The target is 1D-myo-inositol 2-acetamido-2-deoxy-alpha-D-glucopyranoside deacetylase from Actinomycetes; the sequence shown may be one domain of it: MHAHPDDETVQTGSLLAWLAAQGLPVSVLTCTRGEQGEIVSGVLPASTTADELVRVREAELAHAIETLGVAASYFLGTPPARAAGLGRRDYHDSGMRWVAEGLAGPADIDDPDTFTASRLDDEVADLLALIDRVRPTVVVGYDRLGSYGHPDHVRAHELAAVAAEAAGLPLVEVASDPDTDGFEWFDLSDRKQTVIQALRCYATQLTVVDDHIVHVGGQHQALPLRAGLRVKADRVIP
The starting design is a minibinder of 75 residues: MNKRLMLKFLLLELSNMFPPSKNGITYKFIAYDEDGNEVGSATITLASEEQFEEVAKKFREYMKKLDYIPKIEEV

Modelled complex:
Amino acid sequence: MHAHPDDETVQTGSLLAWLAAQGLPVSVLTCTRGEQGEIVSGVLPASTTADELVRVREAELAHAIETLGVAASYFLGTPPARAAGLGRRDYHDSGMRWVAEGLAGPADIDDPDTFTASRLDDEVADLLALIDRVRPTVVVGYDRLGSYGHPDHVRAHELAAVAAEAAGLPLVEVASDPDTDGFEWFDLSDRKQTVIQALRCYATQLTVVDDHIVHVGGQHQALPLRAGLRVKADRVIP
Amino acid sequence: MNKRLMLKFLLLELSNMFPPSKNGITYKFIAYDEDGNEVGSATITLASEEQFEEVAKKFREYMKKLDYIPKIEEV
Repeated sequence: MHAHPDDETVQTGSLLAWLAAQGLPVSVLTCTRGEQGEIVSGVLPASTTADELVRVREAELAHAIETLGVAASYFLGTPPARAAGLGRRDYHDSGMRWVAEGLAGPADIDDPDTFTASRLDDEVADLLALIDRVRPTVVVGYDRLGSYGHPDHVRAHELAAVAAEAAGLPLVEVASDPDTDGFEWFDLSDRKQTVIQALRCYATQLTVVDDHIVHVGGQHQALPLRAGLRVKADRVIP
Repeated sequence: MNKRLMLKFLLLELSNMFPPSKNGITYKFIAYDEDGNEVGSATITLASEEQFEEVAKKFREYMKKLDYIPKIEEV
């Protein structure tokens, strides 16, 4: 599960493409619709509204999911990822600010409908509804560092941990920092071309240049061609 | 290398075939490579011989697919 559209490709694109290529059933849950953030210059009209941006980013996500070979994609708060008998609820992007080099922290957004300002119990009920529908054997999520510390990534980790425990499922954490002990690292570079194609679906958010990512904010990132995984289980697995 | 990643997910699937049991028999399901190195394991408590037979059958099928050597021990 992921916080924003593009995170599934930027954080775990090689893992998702690899799982799909093995014929393993994979579902992706996205917690927000990507209302926040800059738009890559010249890709959309300057008059683009927030609602238009959400629709564009939903389409970008759908194309990336198809490109990765993932068969199912869901948004938290949209049925079937919504507690029974409740109407659709949109959890908004909480935003972020840089609190140190390479470390994100809370933004000064006073919106009670953001993913982080919403009640965790409501989010857990929505995720448990999806778990009951899909019947997964494992939940894959962020570690507690939340990649680079974005508030929505940290909340997505909290949500995954609570819901997996409540459902009696193991949590597989994806490493944020390669220097953190306890992760097993896998080379997935055989998925490189699929990952590049999926990244290019996100024209409003990033550019792929010389086999690396340039984010709209100007940050450079290596292609995500390896994954660090750690199992957090309710059951003893040695 | 990718065989080890597949093993990780398949062992998690085996561990979740049946609800946890406190009063069952505990087994260790161990995968070895062709050099005799242990490449992964799962410890699973199973409530009946019927549950054990289902898990063991699936485990051996997975090991054949991955070209690993299976071993099962009662703990």

The enzyme takes part in making mycothiol, a protective thiol of these bacteria. The site on it is largely nonpolar. Target helix residues L15, W18, L19 and Q22 form one side, and strand residues V172, E184, F186, L229 and V231 lie nearby. Loop residues L24, T137, V138, P170, L188 and the stretch A233 to P238 complete the surface. E184 and R235 bring charge to it.

The starting design meets this surface mainly with its first helix. Binder residues L5 and M6 lie against target W18, with L5 also reaching F186 and L188, and M6 reaching Q22 and L24. F9 sits among L19, V138 and L229, and L12 rests on P170. R4 and K8 both form salt bridges with E184, while N16 hydrogen-bonds to R235 and to the backbone of T137. Outside the helix, N2 touches W18 and T43, on the second strand, touches P238. Structures and binding effects alike are computed, the effects being predicted from modelled interfaces, and nothing here has been measured.

The first mutant carries L12→K. L12 sits in the first helix, where its nonpolar side chain rests on target P170. The mutant is predicted to bind far worse, and the working design stays as it is. The model gives the lysine no reliable position at the interface. A likely reason is that a long, charged side chain is poorly suited to the nonpolar surface that leucine covers.

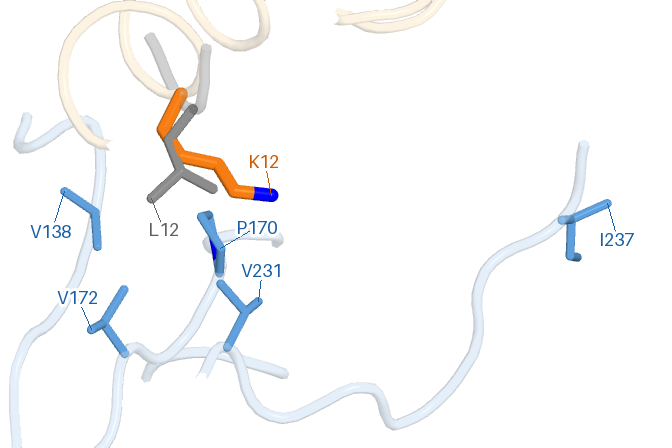
Binder mutation L12→K, with the old side chain in gray, the new one in orange, and target residues V138, P170, V172, V231 and I237 in blue. In every panel, a dashed line is a polar contact in that particular model; only those that persist from model to model count as bonds in the text.

The next mutant, P19→A, changes a loop residue just after the first helix. P19 makes no steady contact with the target. The calculation sees practically no difference, so the proline is kept. The alanine makes no steady contact either, which probably explains the flat result.

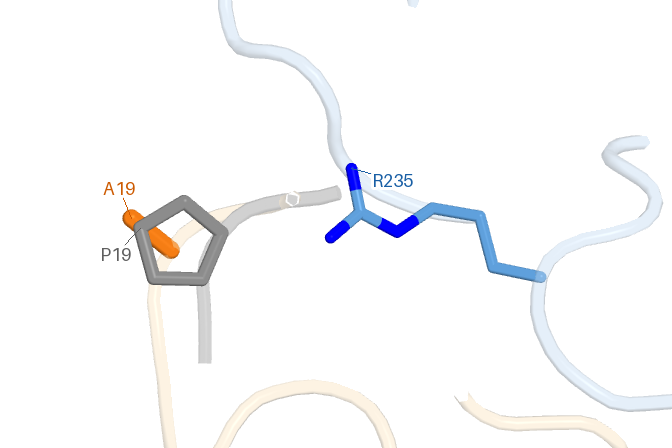
Binder mutation P19→A, shown with target residue R235.

A42→E places an acidic side chain on the second strand, where the alanine has no steady contact with the target. Predicted binding is essentially unchanged, and the working design keeps A42. The glutamate finds no steady partner. Elsewhere, binder K8 now touches target L229 and P20 touches I237, but these small additions bring no predicted gain.

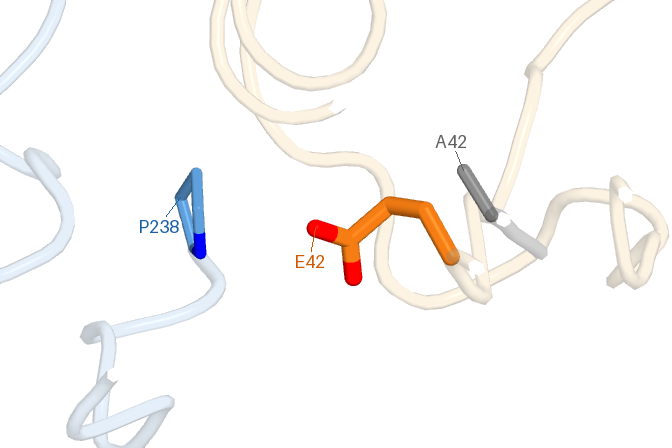
Binder mutation A42→E, shown with target residue P238.

The mutation L5→I exchanges one nonpolar side chain for another of the same size but different shape. In the working design, L5 lies in the first helix against target W18, F186 and L188. The mutant is disfavored by the calculation and is not carried forward. The isoleucine still meets W18 and F186, but exchanges L188 for L229. Binder F9 also gains V140, and E13 gains T137. The contacts therefore do not explain the loss; a poorer fit of the branched side chain is possible, but unproven.

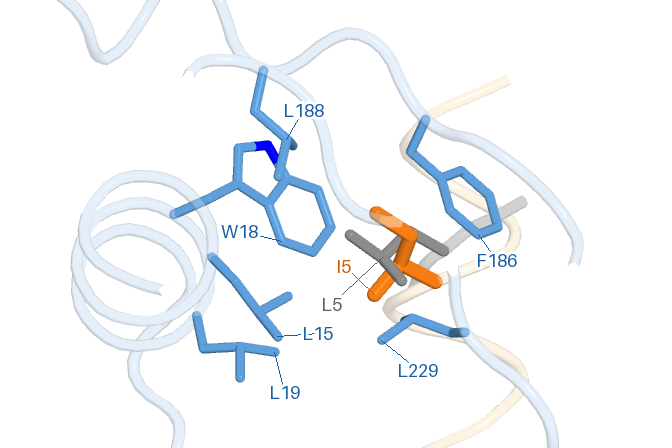
Binder mutation L5→I, shown with target residues L15, W18, L19, F186, L188 and L229.

M6→Y/F9→L changes two helix positions together. M6 spans target W18, Q22 and L24, while F9 fills the space among L19, V138 and L229. The modelled interface deteriorates, and both original residues stay. Y6 keeps W18 and Q22 but loses L24; L9 touches only W18. The smaller leucine may leave part of the aromatic ring's place unfilled, although this pair cannot show which mutation does the harm.

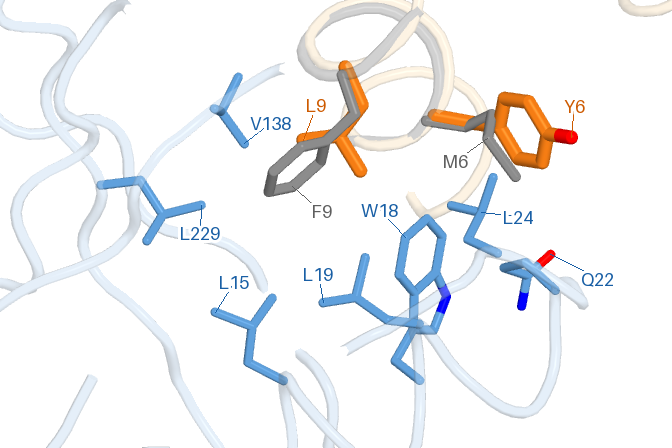
Binder mutations M6→Y and F9→L, shown with target residues L15, W18, L19, Q22, L24, V138 and L229.

N16→T lies near the end of the first helix. N16 uses its side chain to hydrogen-bond to target R235 and to the backbone of T137. The mutant is predicted to bind better and becomes the working design. Those hydrogen bonds are gone from the model, and T16 instead lies against P170 and R235. Threonine's methyl group plausibly suits the proline better than asparagine's wholly polar end.

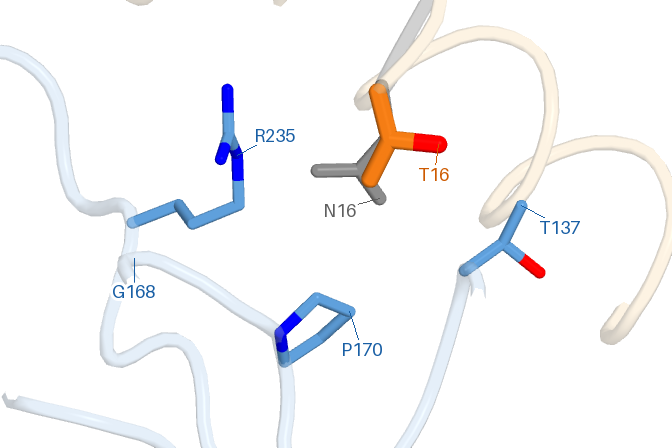
Binder mutation N16→T, shown with target residues T137, G168, P170 and R235.

With T16 in place, M6→I tests a shorter, branched side chain at the helix position facing W18, Q22 and L24. This mutant is predicted to bind worse, so methionine remains. I6 still meets W18 and Q22 but no longer touches L24. Methionine's greater length is the likely advantage.

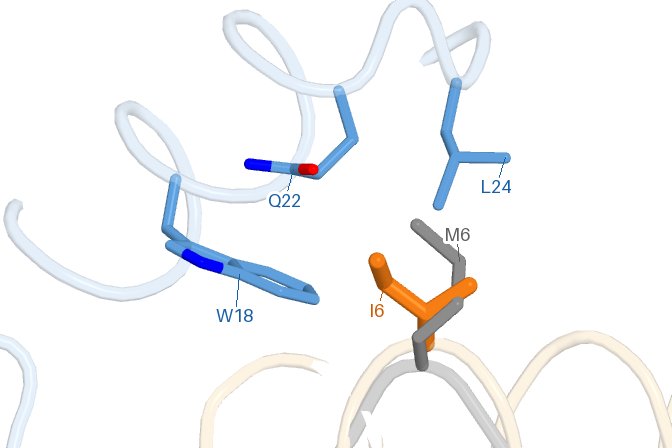
Binder mutation M6→I, shown with target residues W18, Q22 and L24.

K8→L removes a positive charge from the first helix. In the working design, K8 forms a salt bridge with target E184 and also lies against F186 and V231. The mutant is favored by the calculation, and L8 is carried forward with T16. The leucine gives up E184 and F186 but keeps V231. Around it, binder R4 gains P238, and both L11 and L12 gain V236. A nonpolar side chain probably suits V231 better than lysine does, while R4 still pairs with E184.

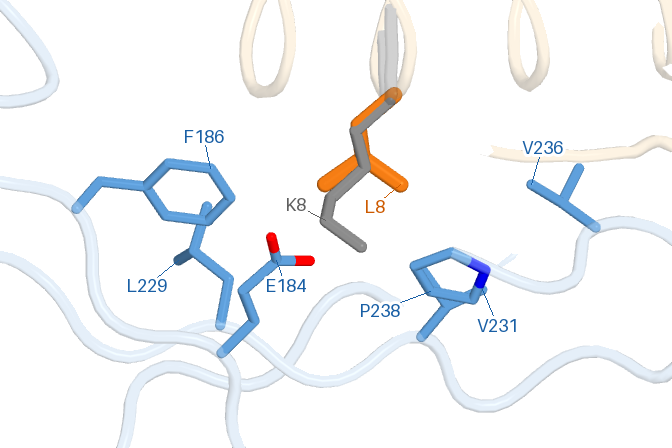
Binder mutation K8→L, shown with target residues E184, F186, L229, V231, V236 and P238.

M6→I is now made again, this time beside L8. M6 still spans target W18, Q22 and L24. Once more the prediction is for worse binding, and M6 stays. The isoleucine keeps only W18, and neighboring L5 loses its contact with L188. As before, the shorter side chain seems unable to cover the methionine's full stretch of surface.

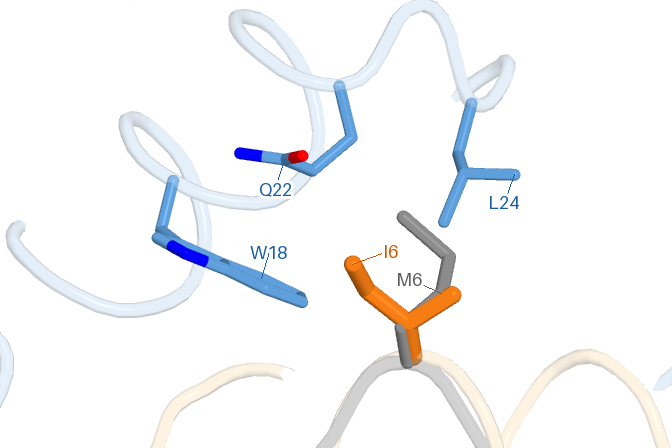
Binder mutation M6→I in the design that carries L8, shown with target residues W18, Q22 and L24.

I69→K lies on the third strand, where the isoleucine has no steady contact with the target. The calculation rates this mutant level with the working design, which keeps I69. K69 makes no steady contact either. R4 loses its touch on P238, a change that does not shift the overall prediction. The distance of position 69 from the target likely accounts for the small effect.

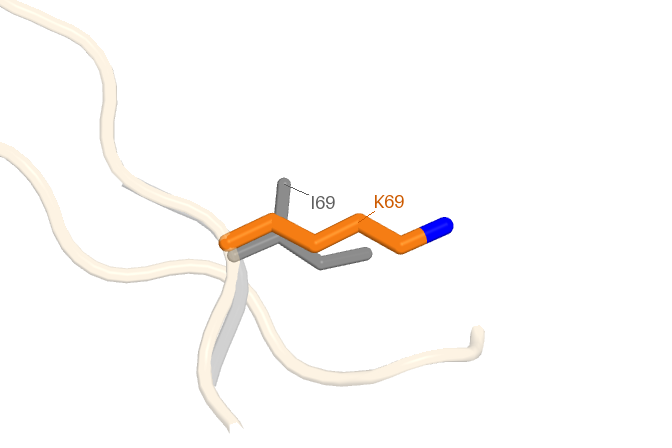
Binder mutation I69→K, where no target residue is close enough to be drawn.

L5→V returns to the helix position that lies against target W18, F186 and L188, now with a smaller nonpolar side chain. Predicted binding falls sharply, and L5 is retained. V5 still meets W18 and F186 but loses L188, while R4 loses P238. L8 gains L229, which evidently does not make up the difference. Valine's smaller size, leaving less nonpolar surface against the target, is a plausible cause.

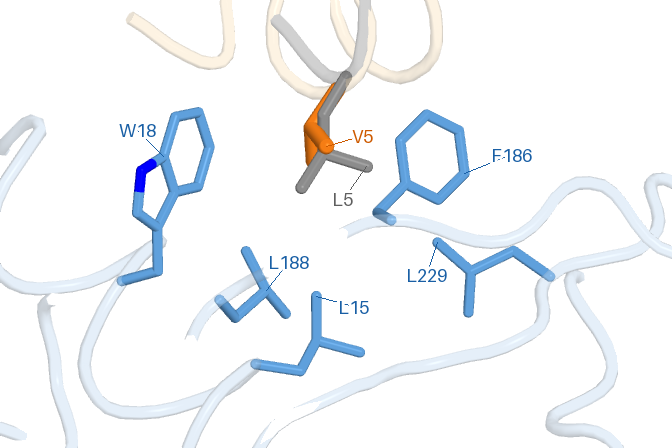
Binder mutation L5→V, shown with target residues L15, W18, F186, L188 and L229.

M6→V/S41→D pairs a helix mutation with one on the second strand. M6 covers W18, Q22 and L24, and S41 shares a backbone-to-backbone hydrogen bond with target I237. The mutant is predicted to bind worse, and neither mutation is kept. V6 retains only W18, and D41 has no steady contact, so the bond to I237 is lost. Contacts from R4 to P238, L5 to L188 and L11 to V236 also disappear. Valine's small size may contribute, but the two effects cannot be separated.

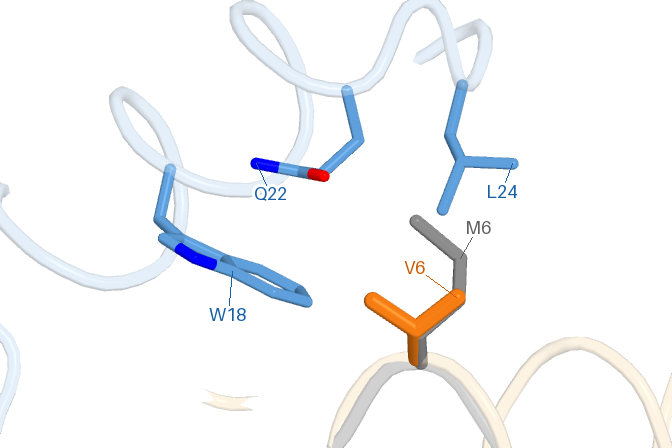
Binder mutation M6→V, shown with target residues W18, Q22 and L24.

R4→K/L12→H changes two more helix positions. R4 forms a salt bridge with target E184 and also lies against F186 and P238, while L12 sits against V138, P170 and V236. The modelled interface deteriorates, and the working design is unchanged. K4 keeps the salt bridge but loses F186 and P238. H12 touches the same three residues as L12, yet it is more polar than leucine and so perhaps less suited to them. L5 also loses L188, and T16 loses P170. Neither mutation can be blamed alone.

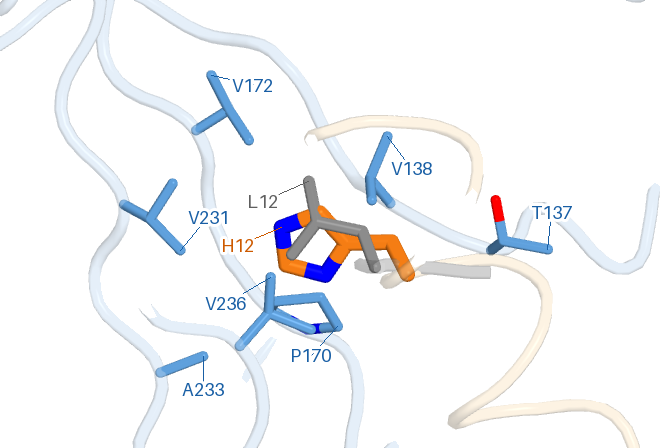
Binder mutation L12→H, shown with target residues T137, V138, P170, V172, V231, A233 and V236.

E13→F/M17→F places two aromatic side chains in the later part of the first helix. E13 has only a marginal contact with target T137, and M17 has no steady contact. Together the mutations are predicted to improve binding, and both enter the working design. F13 now rests firmly on T137, while F17 still has no steady contact. T16 gains a side-chain hydrogen bond to the backbone of T137. Meanwhile R4 loses P238, L5 loses L188 and F9 loses L229. The larger, uncharged surface of F13 may help, but the pair leaves open what F17 contributes.

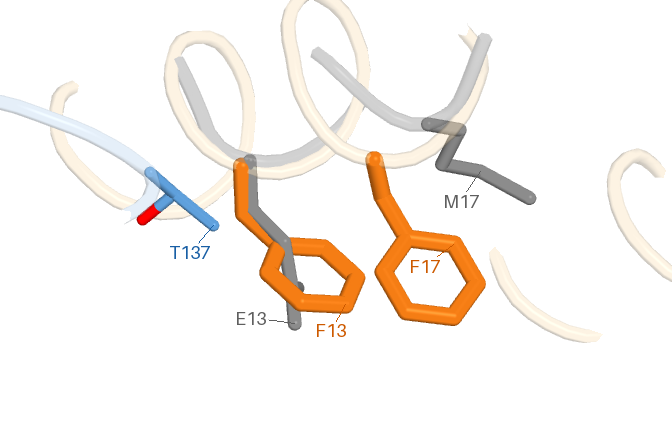
Binder mutations E13→F and M17→F, shown with target residue T137.

R4→K/F9→L joins two substitutions that have each appeared before with a different partner. R4 holds target E184 through a salt bridge and lies against F186; F9 sits against L19 and V138. The combination is disfavored by the calculation, and R4 and F9 remain. K4 preserves both of the arginine's contacts, including the salt bridge. L9 keeps L19 and gains W18 but loses V138, while N2 gains a side-chain hydrogen bond to the backbone of D187. The loss of aromatic bulk at position 9 is a possible reason, though the pair does not isolate it.

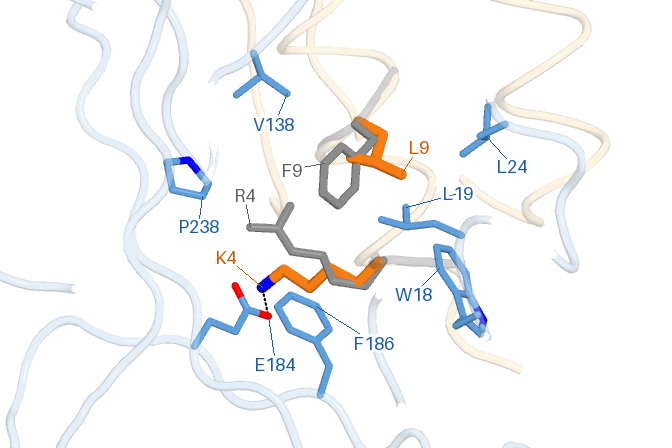
Binder mutations R4→K and F9→L, shown with target residues W18, L19, L24, V138, E184, F186 and P238.

F9→Y/A42→L adds a hydroxyl group to the helix's aromatic residue and enlarges a small residue on the second strand. F9 lies against target L19 and V138, and A42 only grazes R235 and V236. The mutant is predicted to bind far worse, and neither mutation is adopted. The model places neither new side chain reliably. Tyrosine's polar hydroxyl may be unwelcome among nonpolar residues, but the bulkier L42 could be equally responsible.

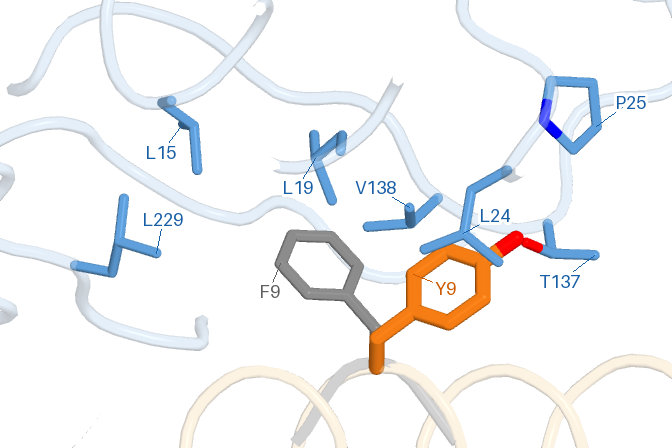
Binder mutation F9→Y, shown with target residues L15, L19, L24, P25, T137, V138 and L229.

The best design overall is therefore the starting sequence with K8→L, E13→F, N16→T and M17→F, and it is predicted to bind far better than the start: MNKRLMLLFLLLFLSTFFPPSKNGITYKFIAYDEDGNEVGSATITLASEEQFEEVAKKFREYMKKLDYIPKIEEV

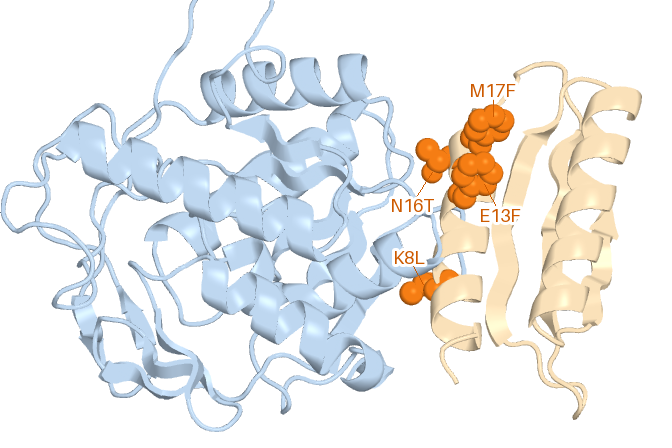
The whole final complex, with the target in pale blue, the binder in pale orange, and the side chains that differ from the start as orange spheres.

In this modelled interface, the first helix carries most of the contact, and the predictions favor matching each side chain to its patch of target. Position 5 wants leucine against W18 and F186; isoleucine fares worse and valine far worse, even though both keep those two contacts. Position 6 wants the length of methionine to span W18, Q22 and L24. Isoleucine loses ground there twice, and the tyrosine and valine mutants, each made with a second mutation, fare no better.

Position 8 favors nonpolar leucine beside V231, even at the cost of a salt bridge. Position 12 also favors leucine, near P170 and V236. Lysine there is strongly disfavored, and histidine is doubtful because it was tried only alongside R4→K. At position 9, phenylalanine against L19 and V138 is the safest choice, although leucine and tyrosine were never tested alone. Arginine at position 4 suits acidic E184 and neighboring F186; lysine can keep the salt bridge, but appears only in pairs that fare worse.

Near T137, threonine is favored over asparagine at position 16. Phenylalanine at position 13 looks useful, with the credit shared with F17. On the second strand, S41 and T43 form backbone hydrogen bonds with I237 and R235, so mutations that might disturb this pairing call for caution, though S41→D was never isolated. Positions 19 and 69 offer little leverage: the single mutations tried there, like A42→E, leave the prediction about where it was. Above all, the predictions advise against placing charge on the nonpolar patch around P170 or trimming the side chains that cover W18.